# Side-chain substitutions in a nanobody against an excisionase-family protein

The site on this target, an excisionase-family DNA-binding protein from Micromonosporaceae, poses a problem of mixed chemistry. A binder must cover small hydrophobic residues and exposed loop backbone while accommodating both acidic and basic side chains. All structures and changes in binding described here are estimates from a computer model that assesses predicted interfaces, and none is measured.

Target sequence: MKTDRPAGHPQRFYTVAEAAQLLRTCDMTLYRSIRAGEFPAIRIRGRYVVPAKAIDAMEAEALTNGLVDVADYCPRSVA

Starting nanobody: QVQLQESGGGLVQPGGSLRLSCAASGTFRKDSLLGWYRQAPGKERELVASITGGGDTVYAESVEGRFTISRDNVKNTLYLQMNSLKPEDTAMYYCRDFFRKSWGQGTQVTVSS

Structure prediction before any mutation:
Amino acid sequence: MKTDRPAGHPQRFYTVAEAAQLLRTCDMTLYRSIRAGEFPAIRIRGRYVVPAKAIDAMEAEALTNGLVDVADYCPRSVA
Amino acid sequence: QVQLQESGGGLVQPGGSLRLSCAASGTFRKDSLLGWYRQAPGKERELVASITGGGDTVYAESVEGRFTISRDNVKNTLYLQMNSLKPEDTAMYYCRDFFRKSWGQGTQVTVSS
Repeated sequence: MKTDRPAGHPQRFYTVAEAAQLLRTCDMTLYRSIRAGEFPAIRIRGRYVVPAKAIDAMEAEALTNGLVDVADYCPRSVA
Repeated sequence: QVQLQESGGGLVQPGGSLRLSCAASGTFRKDSLLGWYRQAPGKERELVASITGGGDTVYAESVEGRFTISRDNVKNTLYLQMNSLKPEDTAMYYCRDFFRKSWGQGTQVTVSS
């Protein structure tokens, strides 16, 4: 009932924090990439959200090309 | 090294339509993540729409239902069909291949009553 559209793919969105965890980086690094137009995000109610399918595409490109999957320094990751 | 060339902008009345095109100096990869951004004077650049190699699309809230992103693998061209245009859609529109490092020159869309 909640997803009764045929073949439709409701685009799942992640918060910046959720997307950063999935990509093994920190919020600050991802936010800067989004602001620079280097990572796809849209605004919903003034907040950035990241399309899940875009994350999948970016992850596949990084793994396929051996791009850096390095967790950037994040001073706020100390807890 | 790869340049993106946007075209199809212009002056249009509210409620009108335009179709933007984007070509690269090389070919788009079939699996590339592509998108359109826009920037109005005094505002931040924002993502308008994106499309995956598999054809999955996403749209900004402000354009959903009015704009359609598509790609033509034969012509190696990214498109943005813009319908029901509003004055707030006035901006410079930029094509983006998320795996490249540069921006194109953009194409101006002006919607004036």

Residues are numbered sequentially along each chain, without an antibody numbering scheme. The nanobody meets the target through its three CDR loops and part of its framework. Each variant is built from, and compared with, the best design so far, called the reference. Substitutions are always in the binder.

## 1. Asp31 and Phe98

The first variant changes aspartate 31 to lysine in CDR1 and phenylalanine 98 to tryptophan in CDR3. Asp31 lies near the like charge of target Glu61, and Phe98 rests on target Glu38, Phe39 and Pro40.

The variant ranks lower than the starting design. Trp98 keeps those contacts and adds a hydrogen bond to the target's Gly37 backbone, but Lys31 only grazes target Glu61 and Thr64, and binder Leu33 loses target Met58. That lost packing may offset the gains, though neither substitution is isolated.

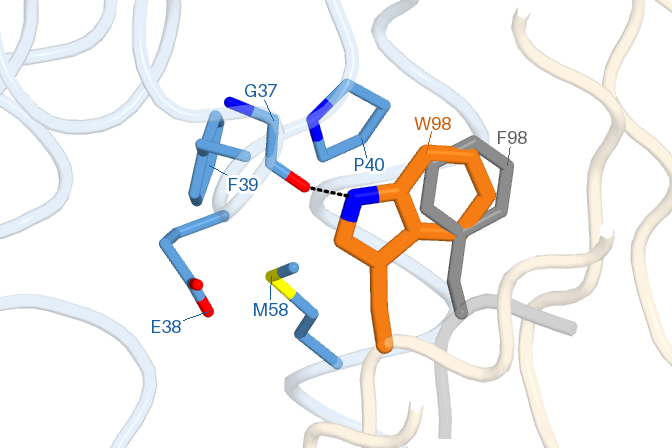
Phenylalanine 98 to tryptophan, with the old side chain in gray, the new one in orange, and target Gly37 to Pro40 and Met58 in blue. Only one of the repeated predictions is pictured each time, with dashes for its possible hydrogen bonds; a bond that most other predictions lack is treated as absent in the text.

## 2. Leu33 and Phe99

Leucine 33 to valine in CDR1 is paired with phenylalanine 99 to tyrosine in CDR3. Leu33 touches target Pro40, Ala54 and Met58, while Phe99 lies against target Ala57, Met58 and Glu61.

The pair is predicted to impair binding severely, and no reliable complex emerges. Valine may be too short to span the hydrophobic patch, or the tyrosine hydroxyl may be hard to accommodate.

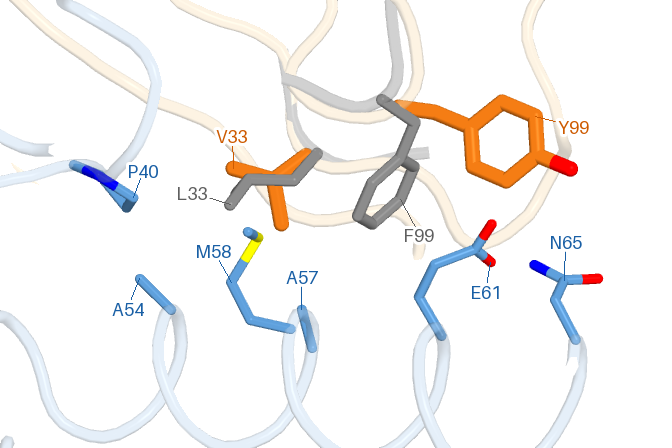
Leucine 33 to valine and phenylalanine 99 to tyrosine, laid onto the earlier pose near target Pro40, Ala54, Ala57, Met58 and Glu61.

## 3. Asp56

This variant changes aspartate 56 to valine in CDR2, where the aspartate lies against target Lys53 and forms a salt bridge with it.

The substitution is expected to reduce affinity, and the binder's placement becomes uncertain. Valine cannot pair with the lysine's charge, which probably explains the decline.

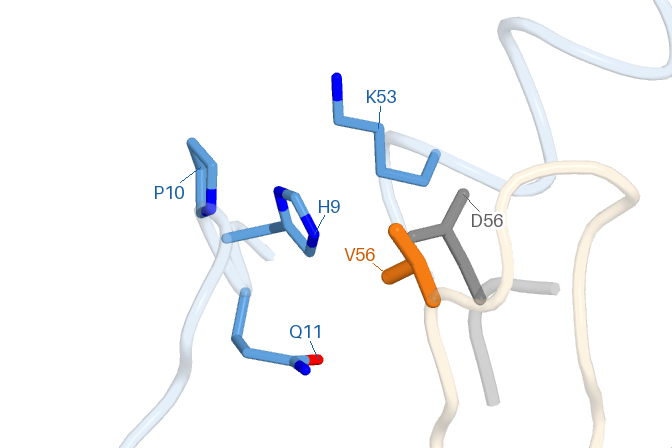
Aspartate 56 to valine, with target His9, Pro10, Gln11 and Lys53.

## 4. Val58

The substitution of valine 58 to threonine alters a CDR2 residue that contacts target Gln11, Phe13 and Pro51.

The variant ranks level with the reference and is not adopted. Thr58 keeps target Phe13 and Pro51 and trades Gln11 for Ile42. The two side chains are similarly branched, suggesting that shape matters more here than polarity.

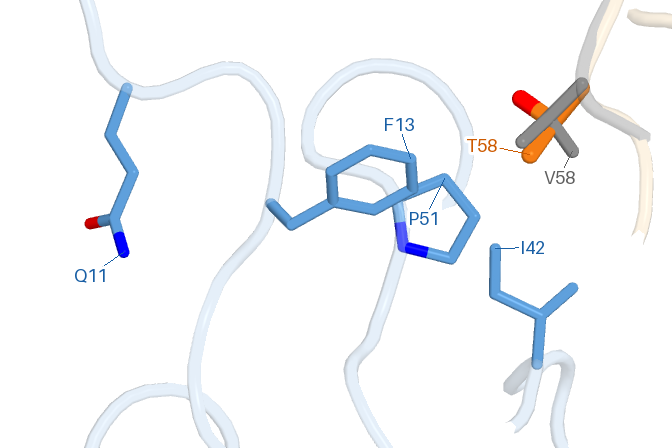
Valine 58 to threonine, with target Gln11, Phe13, Ile42 and Pro51.

## 5. Arg29 and Phe98

Here arginine 29 to histidine in CDR1 accompanies phenylalanine 98 to leucine. Arg29 forms a salt bridge with target Glu61, and Phe98 covers the target loop from Glu38 to Pro40.

The variant underperforms badly in silico, with no dependable binding geometry. Histidine is shorter than arginine and mostly neutral, while leucine lacks a flat aromatic face. Either loss could be responsible.

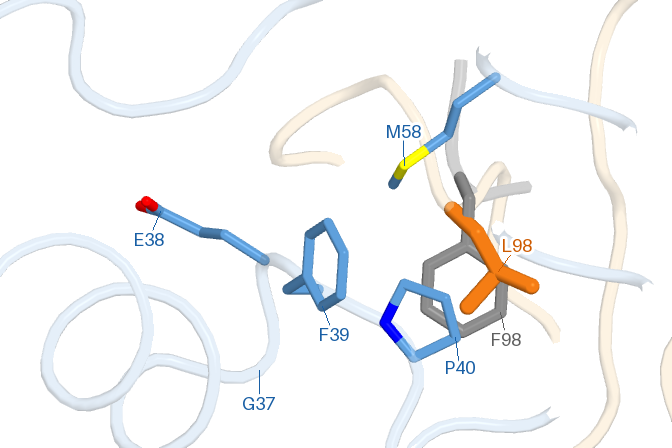
Phenylalanine 98 to leucine, with target Gly37 to Pro40 and Met58.

## 6. Phe98

A single substitution, phenylalanine 98 to histidine, changes the ring that lies over target Glu38, Phe39 and Pro40.

It is computed to be strongly unfavorable, and the model cannot place the binder with confidence. Aromaticity alone appears insufficient, perhaps because the smaller, more polar imidazole offers too little hydrophobic surface.

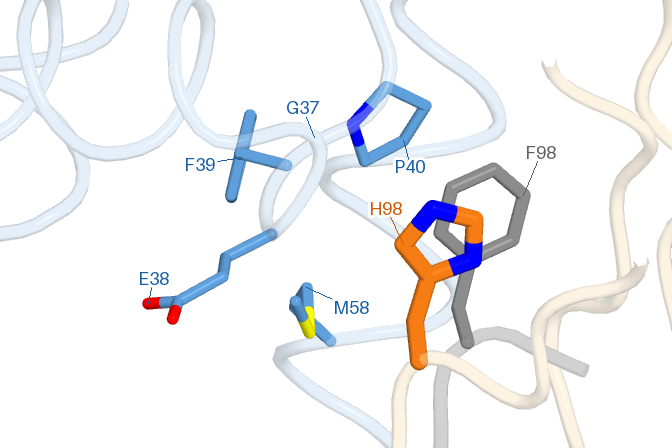
Phenylalanine 98 to histidine, with target Gly37 to Pro40 and Met58.

## 7. Thr57 and Phe98

This variant combines threonine 57 to proline in CDR2 with phenylalanine 98 to tryptophan. Thr57 only brushes target Gln11, whereas Phe98 sits on the target's Glu38 to Pro40 loop.

The combination is predicted to improve binding and becomes the reference. Trp98 hydrogen-bonds to the target's Gly37 backbone and covers Glu38 and Pro40, while Pro57 makes no lasting contact. Binder Phe99 exchanges target Met58 for Leu63. The indole plausibly supplies both a broad surface and a hydrogen-bond donor, and proline may stiffen CDR2. Since Trp98 also appears in the lower-ranked first variant, it cannot take sole credit.

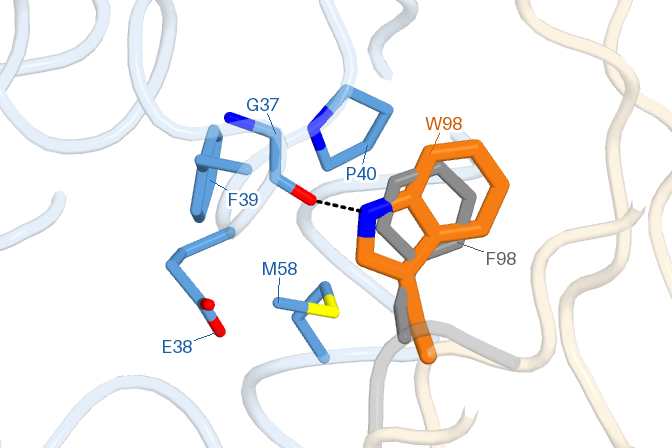
Phenylalanine 98 to tryptophan, with target Gly37 to Pro40 and Met58.

## 8. Asp56 and Arg96

Aspartate 56 to alanine is combined with arginine 96 to asparagine in CDR3. Asp56 pairs with target Lys53. In this reference, Arg96 forms a salt bridge with target Glu38 and a hydrogen bond to the Gly37 backbone.

The variant ranks far lower and yields no trustworthy complex. Removing two charge pairs at once is the likely cause, although their shares cannot be separated.

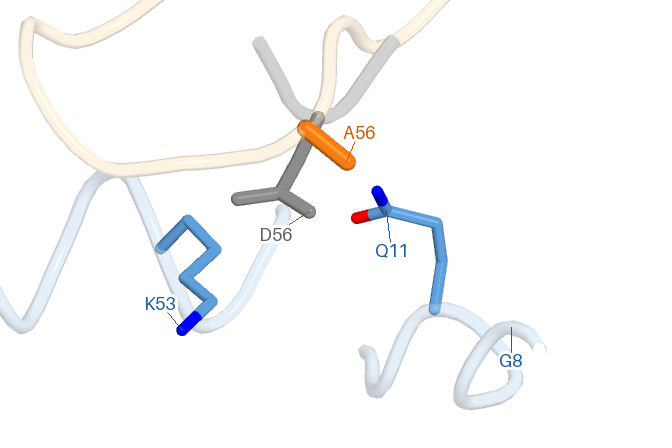
Aspartate 56 to alanine, with target Gly8, Gln11 and Lys53.

## 9. Thr52 and Phe99

The substitutions are threonine 52 to glutamine in CDR2 and phenylalanine 99 to isoleucine. Thr52 touches target Lys53, and Phe99 touches target Ala57, Glu61 and Leu63.

Together they are expected to reduce affinity. Gln52 still meets target Lys53, and Ile99 keeps Ala57 and Glu61 but loses Leu63. Binder Trp98 gains target Phe39, and binder Asp31 is no longer close to target Glu61. These mixed changes do not clearly explain the result.

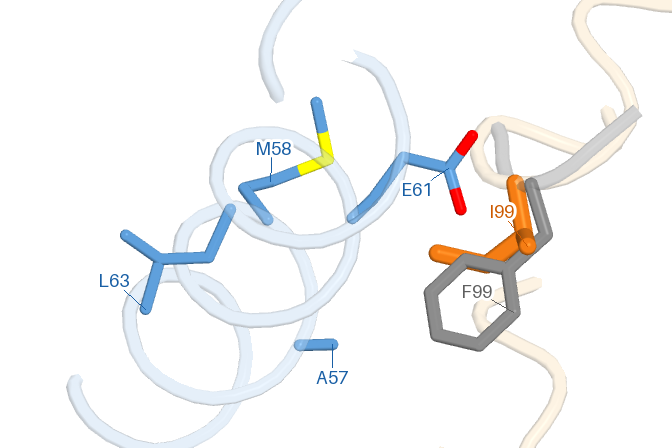
Phenylalanine 99 to isoleucine, with target Ala57, Met58, Glu61 and Leu63.

## 10. Leu33 and Arg96

This variant changes leucine 33 to phenylalanine and arginine 96 to proline. Leu33 occupies the patch formed by target Pro40, Ala54 and Met58, while Arg96 engages target Gly37 and Glu38.

The computed effect is highly unfavorable, leaving the pose unresolved. The phenyl ring may crowd the patch, while proline removes the arginine's polar contacts and could distort the base of CDR3.

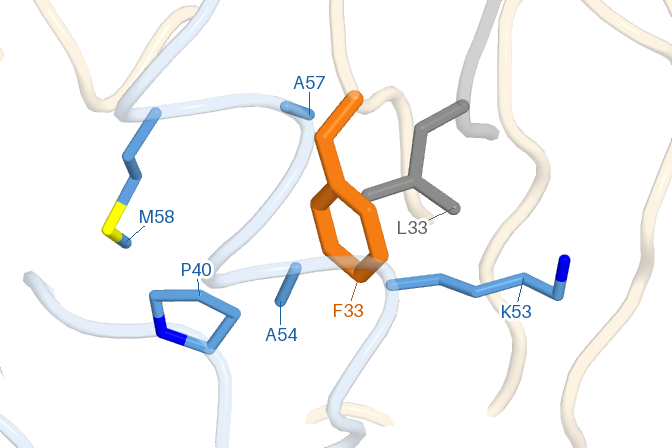
Leucine 33 to phenylalanine, with target Pro40, Lys53, Ala54, Ala57 and Met58.

## 11. Leu33 and Tyr59

Leucine 33 to phenylalanine is now paired with tyrosine 59 to phenylalanine in CDR2. Leu33 contacts target Pro40, Ala54 and Met58, and Tyr59 has only marginal contact with target Ile42.

This variant also underperforms by a wide margin in silico and lacks a credible pose. Because position 59 loses just a peripheral hydroxyl, excess bulk at 33 is the likelier cause, though it is not tested alone.

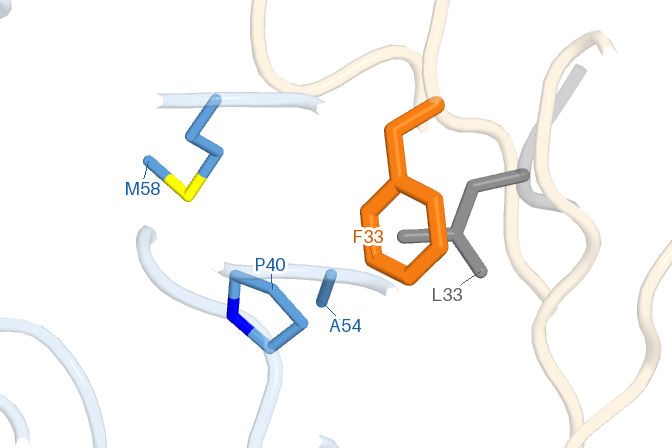
Leucine 33 to phenylalanine, with target Pro40, Ala54 and Met58.

## 12. Arg29

The single substitution arginine 29 to leucine replaces the binder's salt-bridge partner for target Glu61.

It is predicted to impair binding greatly. Leu29 makes no consistent target contact, and although binder Phe99 regains target Met58, this does not compensate. The result suggests that a long, positive side chain reaching the glutamate is an important anchor.

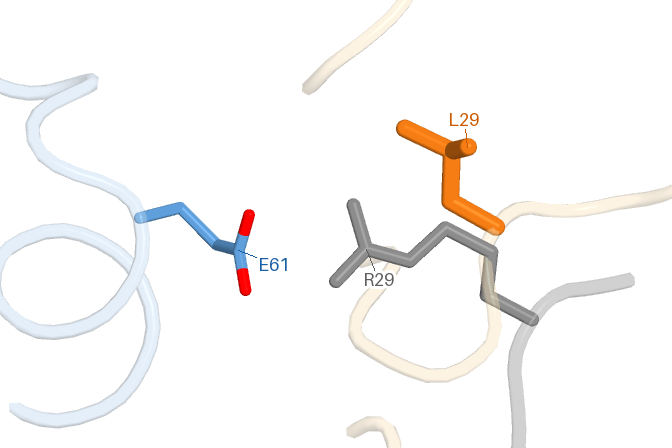
Arginine 29 to leucine, with target Glu61.

## 13. Phe99

The substitution of phenylalanine 99 to alanine removes the ring that lies against target Ala57, Glu61 and Leu63.

The variant ranks higher and becomes the reference. Ala99 only skims target Glu61 and Leu63, while binder Leu33 gains contact with target Ala57. A small residue may let the target helix settle closer to Leu33, so the ring's contacts need not have been beneficial.

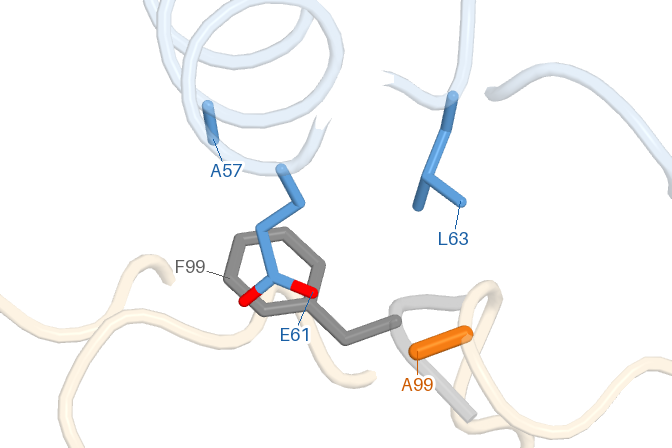
Phenylalanine 99 to alanine, with target Ala57, Glu61 and Leu63.

## 14. Asp31 and Leu33

Aspartate 31 to glutamate accompanies leucine 33 to threonine. Asp31 makes slight contact with target Glu61, and Leu33 now reaches target Pro40, Ala54, Ala57 and Met58.

The pair is expected to reduce affinity sharply, and no convincing complex is obtained. Threonine is probably too short and polar for the patch, and glutamate may carry negative charge closer to target Glu61.

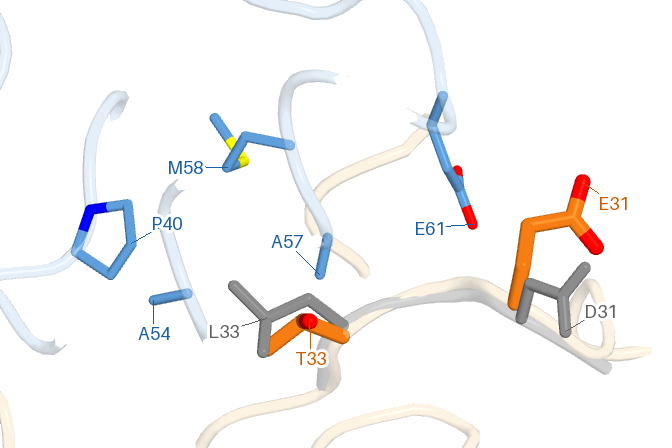
Aspartate 31 to glutamate and leucine 33 to threonine, laid onto the earlier pose near target Pro40, Ala54, Ala57, Met58 and Glu61.

## 15. Asp31 and Ser32

This variant changes aspartate 31 to lysine and serine 32 to glutamine. Both original CDR1 residues sit at the fringe of target Glu61.

It outperforms the reference in silico and replaces it. Lys31 lies against target Ala60, while Gln32 remains in light contact with target Glu61. Binder Trp98 gains target Phe39 and binder Ala99 gains Leu63, although binder Leu33 loses Met58. Replacing an acid with a base near the glutamate may help, but the first variant also carries Lys31 and loses Met58, so the benefit seems to depend on the surrounding residues.

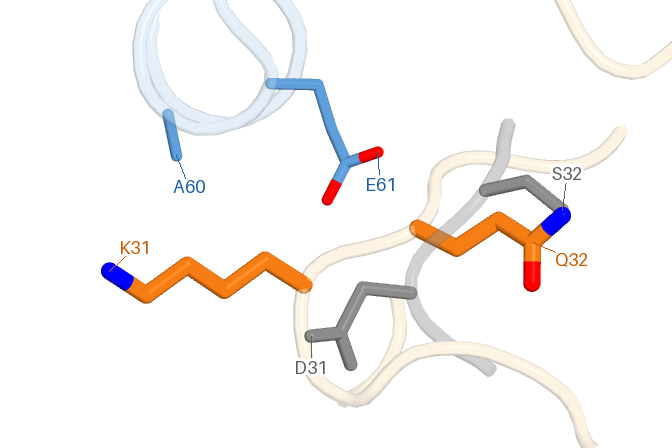
Aspartate 31 to lysine and serine 32 to glutamine, with target Ala60 and Glu61.

## 16. Gly55 and Asp56

Glycine 55 to tyrosine is combined with aspartate 56 to tyrosine in CDR2. Gly55 has no persistent target contact, whereas Asp56 forms the salt bridge with target Lys53.

The variant ranks much lower, and its placement is unreliable. Loss of the charge pair fits the other substitutions at 56, and two bulky rings may also disturb this glycine-rich turn.

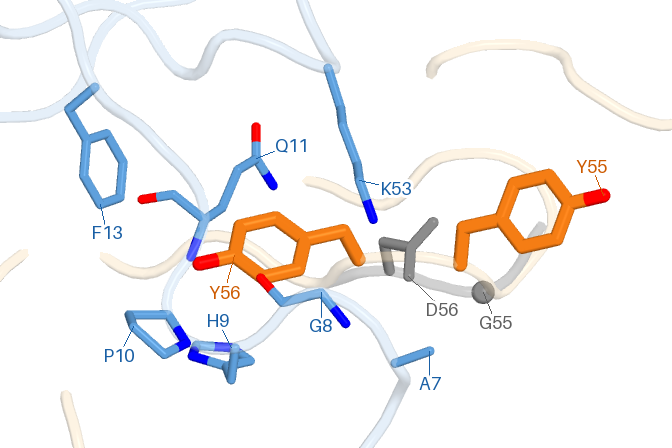
Glycine 55 to tyrosine and aspartate 56 to tyrosine, laid onto the earlier pose near target Ala7 to Gln11, Phe13 and Lys53.

## The resulting design

Variant 15 is the best overall. It carries Lys31, Gln32, Pro57, Trp98 and Ala99, ranks far higher than the starting nanobody, and has a confidently predicted interface.

Final sequence: QVQLQESGGGLVQPGGSLRLSCAASGTFRKKQLLGWYRQAPGKERELVASITGGGDPVYAESVEGRFTISRDNVKNTLYLQMNSLKPEDTAMYYCRDWARKSWGQGTQVTVSS

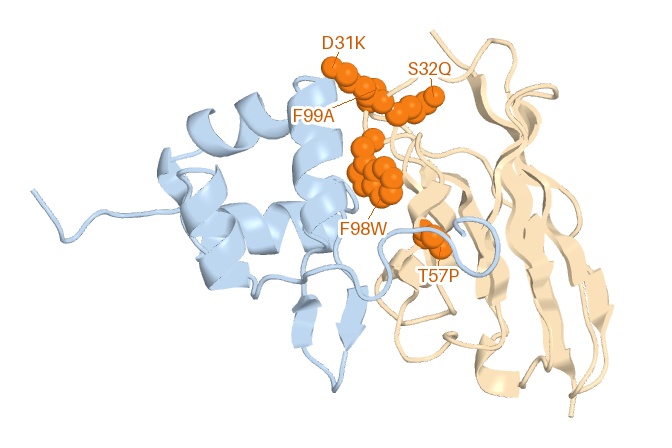
The final complex, with the target in pale blue, the binder in pale orange, and side chains that differ from the start as orange spheres.

## What the target wants from a binder

The predictions favor complementary charges: binder Arg29 for target Glu61, and binder Asp56 for target Lys53. Between them, binder position 33 appears to need a medium aliphatic residue for target Pro40, Ala54 and Ala57. Every variant replacing this leucine ranks far lower, though each carries a second substitution.

In CDR3, the predictions favor a large, hydrophobic aromatic at 98 beside a small residue at 99. Binder Trp98 covers target Glu38 to Pro40 and Met58, and both it and binder Arg96 hydrogen-bond to the target's Gly37 backbone. Lys31, Gln32 and Pro57 are supported only in combination, and position 58 accepts valine or threonine.

The framework contacts are not tested by substitution. Binder Leu47 covers target Pro40 to Ile42, binder Glu44 pairs with target Arg35, and binder Glu61 hydrogen-bonds to the backbone of target Arg43 and Arg45.

The predictions argue against neutral residues at binder positions 29 and 56 and histidine at 98 and, less directly, against resizing Leu33 or replacing Arg96.